# Mutating an antibody Fv against FliE

The target is FliE from Nostocales, a protein of the bacterial flagellar hook-basal body complex; the sequence here may cover just one domain. The site is largely helical and rich in acidic side chains, with a small hydrophobic patch alongside.

Target sequence: MEYRKLFQQQLKTLEELGEQIENDAGGQIEESPKNEHGMFINQELANDTFAAVLAAQEIKAIVQRFQAYLNNSQQA

Starting Fv: VH: EVQLVESGGGLVQPGGSLRLSCAASGFTFSDYYIHWVRQAPGKGLEWVAVVKPSDGNTNYADSVKGRFTISADTSKNTAYLQMNSLRAEDTAVYYCSRGIFFRPGNLKYWGQGTLVTVSS VL: DIQMTQSPSSLSASVGDRVTITCRASQDISIRLAWYQQKPGKAPKLLIYSADRLQSGVPSRFSGSRSGTDFTLTISSLQPEDFATYYCQQSDKSTASLTFGQGTKVEIK

Structure prediction before any mutation:
């Protein structure tokens, strides 16, 4: 079905964006200066980075929900 | 400062065993995947195994499955590779490596490697 | 299992040349591809992650690209310190298993 293929492609694109956000946030955490106790010096940047990870996780959860729908519909 | 230091390599006869250690410092050990990657002399990189210290989940390359066991001790910030039934083809430099935050790949940090030689 | 086919296995180039190395995945791996540089006697160094993201501290002459399951590392103007072996590596999101390509040795012409 043409529309189902389009929706699957859109979900795949959205999943890739979530992975990109999570990887970029992980890179920022690695780049963030820390003191000798492992505490972030720039707390605003750290907070923004963790918020980005949470947003990416929500995106992935949405994608998984609709991929499960599509998989169950194909089995029917 | 992120550091990974391998130890436990050496010369062993075929069929023997060795235990490698990867001592980690400078990061929250449980937040990261820890991998073992090996490189035979003059050859390419070969992934061996992975552990996530927070939940103990592991995976292995087919070439070592059933013979090698990866583990982590979060109280010591150390990962281990128990190598049993060693073969000549296991001869390699063994690296431990860490990915970026909560991601299994993207191996940003590597130890210096420890040489394992399996020879009669 | 996922196979990563890297080409060429070696190449000779001069300082200033544009160098292109490719990897093909045997199935879809999304953007989960990294590129590494390794010099003799040293551990590998991460260059590119997520197919096209430049790792911090890596010179901008390195770039990555993706077309479906085909991935490319490009060095726009080869420098003396770039003579090394390059590896691609995929990661599985579910199992955290990794697969490396066979490597490409970049040598002085």
């Amino acid at each position: 079905m043409e529309y189902r293929k389009l929706f699957q492609q859109q979900l795949k694109t959205l999943e890739e964006l979530g992975e990109q956000i999570e990887n970029d946030a992980g890179g920022q955490i690695e780049e963030s200066p820390k003191n000798e106790h492992g505490m972030f010096i720039n707390q605003e940047l750290a907070n923004d980075t963790f918020a980005a990870v949470l947003a990416a996780q929500e995106i992935k959860a949405i994608v998984q929900r609709f991929q499960a729908y599509l998989n169950n519909s194909q089995q029917a | 400062e992120v550091q990974l230091v391998e130890s436990g390599g050496g010369l062993v006869q075929p069929g023997g065993s060795l235990r490698l250690s990867c001592a980690a410092s400078g990061f929250t050990f449980s937040d990261y995947y820890i991998h073992w990657v090996r490189q035979a002399p003059g050859k390419g990189l070969e992934w061996v195994a992975v552990v996530k210290p927070s939940d103990g989940n592991t995976n292995y390359a087919d070439s070592v499955k059933g013979r090698f066991t990866i583990s982590a001790d979060t109280s010591k910030n150390t990962a281990y590779l128990q190598m049993n039934s060693l073969r000549a083809e296991d001869t390699a430099v063994y690296y431990c490596s860490r990915g970026i935050f909560f991601r299994p790949g993207n191996l940003k940090y590597w130890g210096q490697g420890t040489l394992v030689t399996v020879s009669s | 299992d996922i196979q990563m086919t890297q080409s060429p296995s070696s190449l000779s180039a001069s300082v200033g040349d544009r160098v292109t190395i490719t990897c093909r995945a045997s199935q879809d791996i999304s953007i989960r591809l990294a590129w590494y540089q390794q010099k003799p006697g040293k551990a590998p160094k991460l260059l590119i992650y997520s197919a096209d993201r430049l790792q911090s501290g890596v010179p901008s002459r390195f770039s990555g690209s993706r077309s479906g399951t085909d991935f490319t590392l490009t060095i726009s103007s080869l420098q003396p310190e770039d003579f090394a072996t390059y590896y691609c590596q995929q990661s599985d999101k579910s199992t955290a298993s990794l697969t490396f390509g066979q490597g490409t040795k970049v040598e002085i012409k």

All structures and changes in binding come from a prediction model, not from laboratory measurements. Each mutant is compared with the template, the best design so far. Binder residues are marked VH or VL and numbered sequentially along each chain; unmarked residues are the target's.

## VL D28S + VL S50D

Q: What do these mutations in CDR-L1 and CDR-L2 do?

A: The mutant ranks lower, and the model cannot place it reliably. In the template, VL D28 forms a salt bridge with K12, and VL S50 hydrogen-bonds to N23. Losing that bridge or bringing a carboxylate toward an acidic surface could each be responsible.

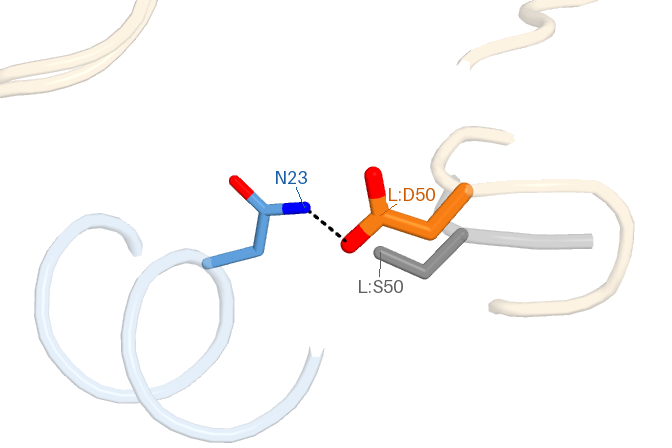
VL S50D near target N23, with the old side chain gray, the new one orange and target residues blue. Each close-up shows one of several predicted models, with close polar atoms joined by dashes; some don't hold up in repeat predictions, and the text doesn't count them.

## VH K108R

Q: How does arginine compare with lysine here in CDR-H3?

A: The two rank about level, so the template stays. VH R108 keeps the salt bridge with E31, as suits another positive side chain, but lacks the lysine's packing against E30. The hydrogen bond from VH N106 to N23 also disappears.

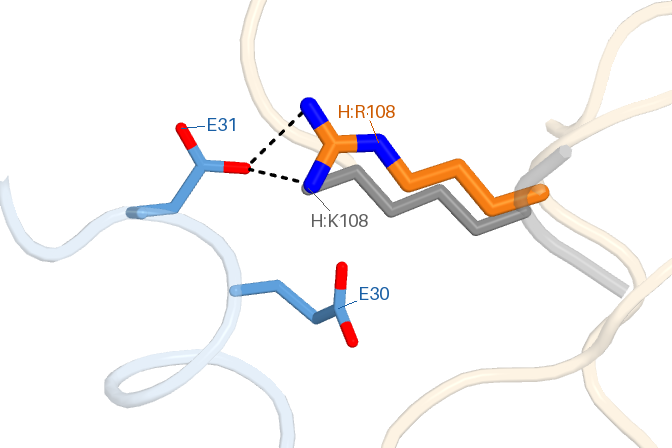
VH K108R with target E30 and E31.

## VH Y109Q + VL Y49R

Q: What follows from replacing these tyrosines?

A: The mutant is expected to be a stronger binder and becomes the template. In the framework, VL Y49 rested against N23; arginine hydrogen-bonds to that residue, including its backbone, and forms a salt bridge with D24. VH Q109 in CDR-H3 gives up the tyrosine's hydrogen bond to E30. Elsewhere, VH R103 gains a bridge to E19, while VH K108 loses its bridge to E31. The new arginine is a plausible cause, though neither mutation is tested alone.

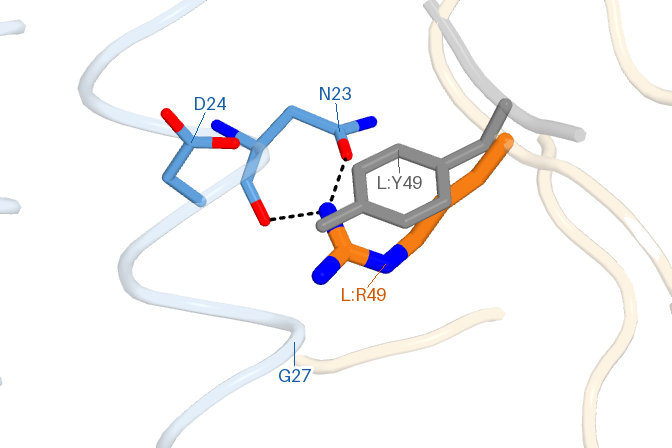
VL Y49R with target N23, D24 and G27.

## VH I100E + VH F101D

Q: How does CDR-H3 respond to acids at these positions?

A: Predicted affinity falls steeply, and no dependable binding mode emerges. VH I100 lay against G26 and E30, while VH F101 covered I29, F50 and V53. Carboxylates are probably poor substitutes beside a glutamate and a hydrophobic patch.

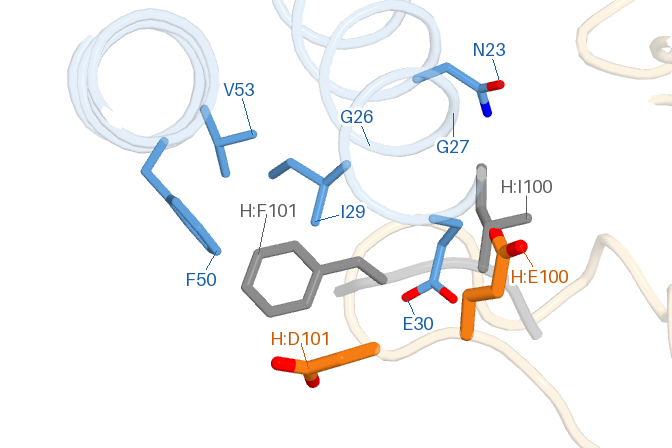
VH I100E + VH F101D with target G26, I29, E30, F50 and V53.

## VH I100E

Q: What does the glutamate do by itself?

A: This mutant also ranks far lower, with its placement uncertain. On this template, replacing the isoleucine that touches G26 and E30 is enough for a large loss, perhaps because the new charge repels E30.

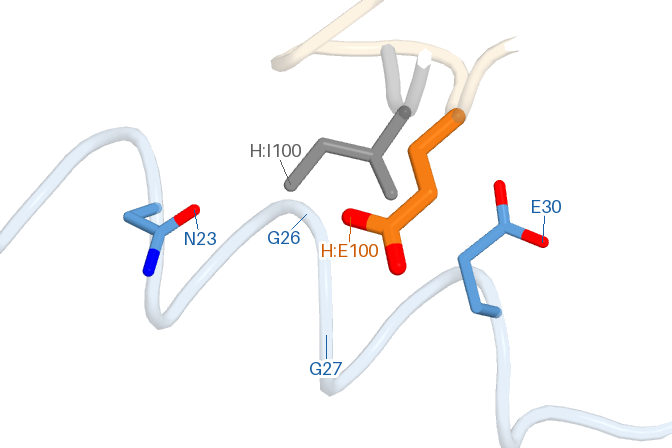
VH I100E with target N23, G26, G27 and E30.

## VH I100Y

Q: How does an aromatic ring fare at this position?

A: It is inferior by the score. Tyrosine keeps the packing on G26 and E30 and reaches G27, but VH R103 loses its bridge to E19, and VL R49 its bond to the N23 backbone. The bulkier ring may nudge these arginines away from their partners.

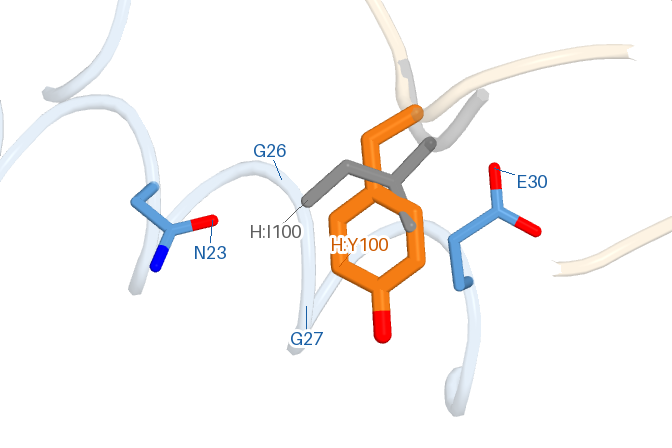
VH I100Y with target G26, G27 and E30.

## VH F101D + VH K108R

Q: What comes of pairing these CDR-H3 mutations?

A: The mutant is much less likely to bind, by the model, which finds no convincing pose. VH K108 only grazed E30, and arginine there made little difference earlier. Suspicion therefore falls on VH F101D, which replaces the ring on I29, F50 and V53 with a charge.

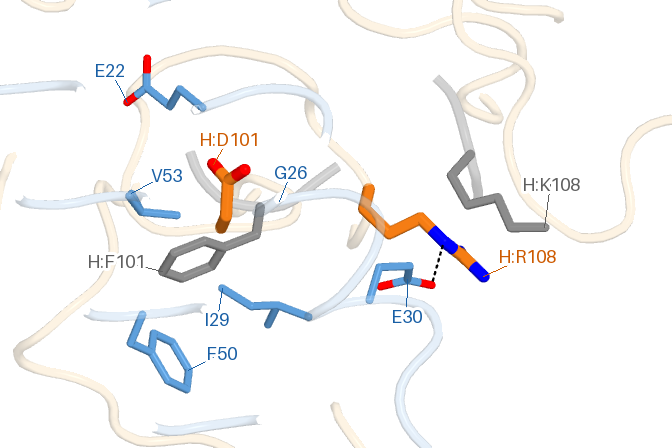
VH F101D + VH K108R with target I29, E30, F50 and V53.

## VH I100E + VL R49Y

Q: How does the glutamate behave with the framework tyrosine restored?

A: Predicted affinity falls, though less than with VH I100E alone. The Fv shifts, with VH E100 against the like-charged E30 and VH F101 off I29 and F50. VL Y49 makes no lasting contact where arginine held N23 and D24. The contacts do not explain why the drop is milder.

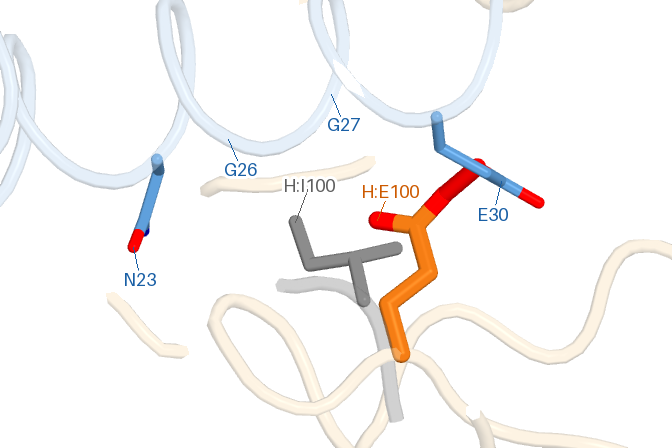
VH I100E with target N23, G26, G27 and E30.

## VH I100S + VH F102T

Q: What do small polar residues do in this part of CDR-H3?

A: The mutant is expected to be a far weaker binder and has no reliable pose. VH I100 packed against G26 and E30, and VH F102 against V53 and Q57. Serine and threonine probably cover too little of that surface, though their effects cannot be separated.

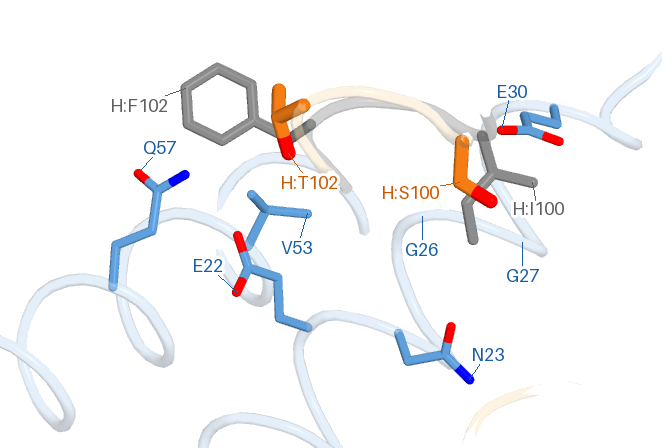
VH I100S + VH F102T with target G26, E30, V53 and Q57.

## VH R98W + VH R103G

Q: What happens when these CDR-H3 arginines are replaced?

A: The design ranks far lower, and the model cannot dock it with confidence. VH R98 paired with E30, and VH R103 with E19 and E22. Neither tryptophan nor glycine can form salt bridges, which likely matters on such an acidic face.

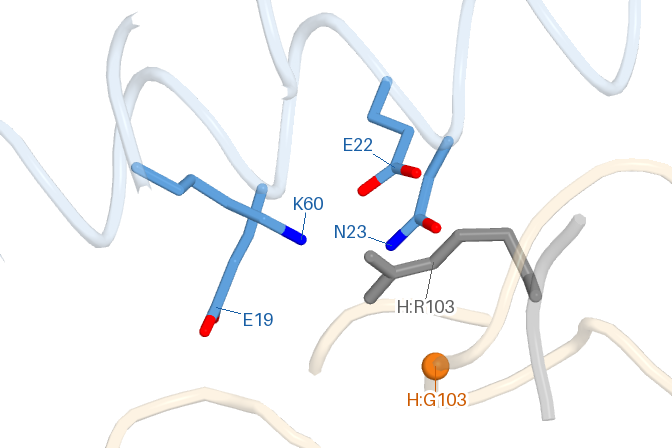
VH R103G with target E19, E22, N23 and K60.

## VH R103N + VL I31S

Q: What is the effect of shorter side chains here?

A: The mutant is less likely to bind, by the model. VH N103 only brushes E22 and N23, without the arginine's salt bridges. In CDR-L1, VL S31 lacks the isoleucine's packing on E19 and Q20. Both lose their hold on E19, and either could contribute.

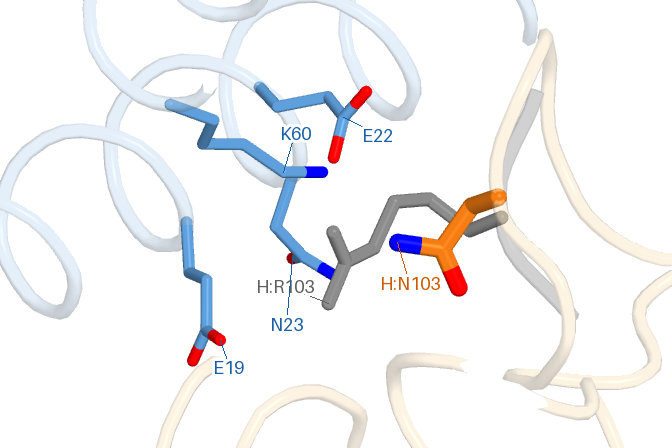
VH R103N with target E19, E22, N23 and K60.

## VL R49N + VL R53Y

Q: How do neutral residues compare with these arginines?

A: They are inferior by the score. VL N49 still hydrogen-bonds to N23 but loses the backbone bond, and VL Y53 in CDR-L2 scarcely reaches N23 and D24. D24 loses its salt bridges to both positions, which new hydrogen bonds to E30 and E31 apparently cannot offset.

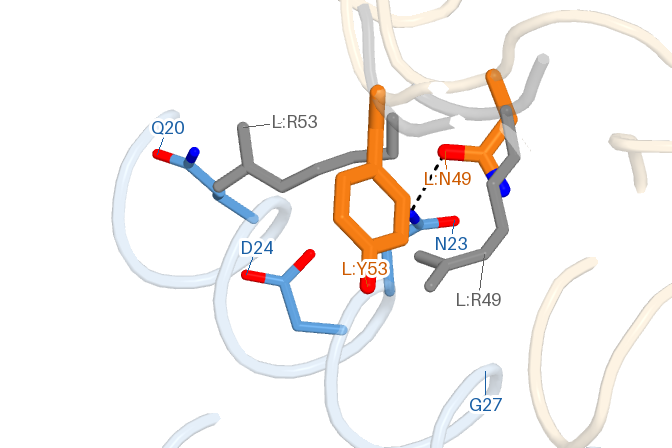
VL R49N + VL R53Y with target Q20, N23 and D24.

## VH K108R + VL S50G

Q: What does this arginine do alongside a glycine in CDR-L2?

A: Predicted affinity rises, and the mutant becomes the template. VH R108 packs against E30, which the lysine only grazed. VL G50 gives up the serine's hydrogen bond and packing at N23. Glycine might let the loop settle differently, but the contacts offer no clear explanation. VH K108R was neutral only on an earlier template, so neither mutation can take sole credit.

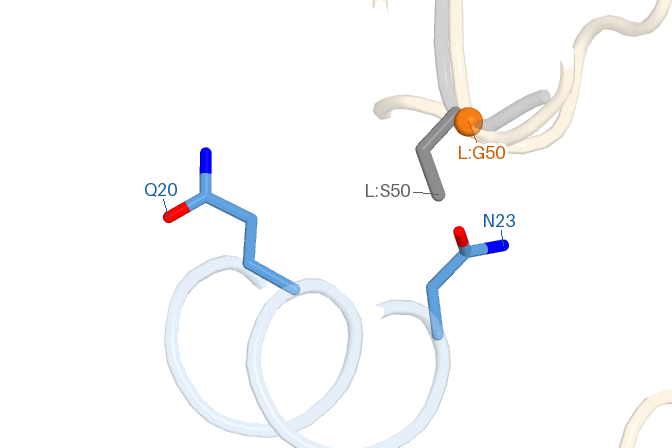
VL S50G with target Q20 and N23.

## VH I100E

Q: What does this glutamate do on the current template?

A: This time the mutant is superior by the score and becomes the template. VH E100 packs against E30 but leaves G26. VH F102 moves onto G26 and I29, while VH F101 leaves I29 and gains a backbone hydrogen bond to E30. This repacking may be the benefit. The same mutation caused a large predicted loss before VH K108R + VL S50G, so charge repulsion alone cannot describe this position. Perhaps VH R108 helps accommodate the acid.

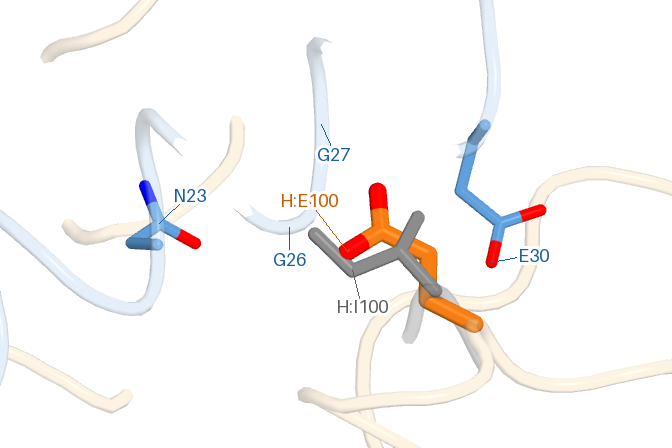
VH I100E with target N23, G26, G27 and E30.

## VH N106W + VH Q109Y

Q: What do aromatic residues do late in CDR-H3?

A: Predicted affinity is essentially unchanged, and the template stays. VH W106 hydrogen-bonds to N23 as asparagine did, and neither residue at VH 109 touches the target consistently.

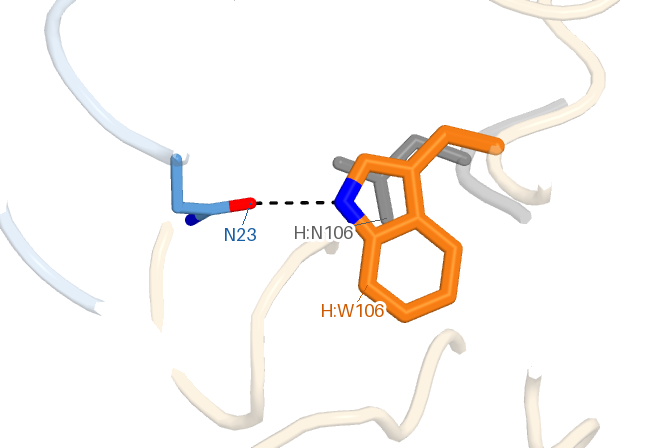
VH N106W with target N23.

## The resulting design

The best design carries VH I100E + VH K108R + VH Y109Q and VL Y49R + VL S50G. It ranks far higher than the starting Fv, although confidence in its predicted interface is moderate.

Final Fv: VH: EVQLVESGGGLVQPGGSLRLSCAASGFTFSDYYIHWVRQAPGKGLEWVAVVKPSDGNTNYADSVKGRFTISADTSKNTAYLQMNSLRAEDTAVYYCSRGEFFRPGNLRQWGQGTLVTVSS VL: DIQMTQSPSSLSASVGDRVTITCRASQDISIRLAWYQQKPGKAPKLLIRGADRLQSGVPSRFSGSRSGTDFTLTISSLQPEDFATYYCQQSDKSTASLTFGQGTKVEIK

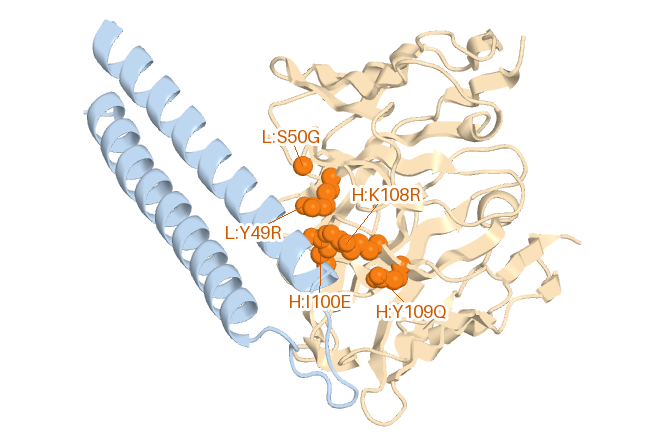
The final complex, with the target pale blue, the binder pale orange and side chains that differ from the start as orange spheres.

## What this target wants from a binder

The predictions favor long, positive side chains along the acidic face: VH R98 at E30, VH R103 at E19 and E22, VH R108 at E31, and VL R53 at D24. VL R32, VL R66 and VL K93 follow the same pattern but were never varied. N23 takes hydrogen bonds from VH N106 and, at its backbone, from VL R49.

They also favor keeping hydrophobic bulk. VH F102 finally covers G26, I29, F50 and V53, VH F101 bonds to E30 through its backbone, and VL I31 lies against E19 and Q20.

Mutants that remove the interface arginines, or make these hydrophobic residues small or acidic, rank lower, though all carry paired mutations. VH 109 appears tolerant. VH 100 depends on its surroundings: glutamate is favored only with VH R108 and VL G50 present, so the model supports keeping them together.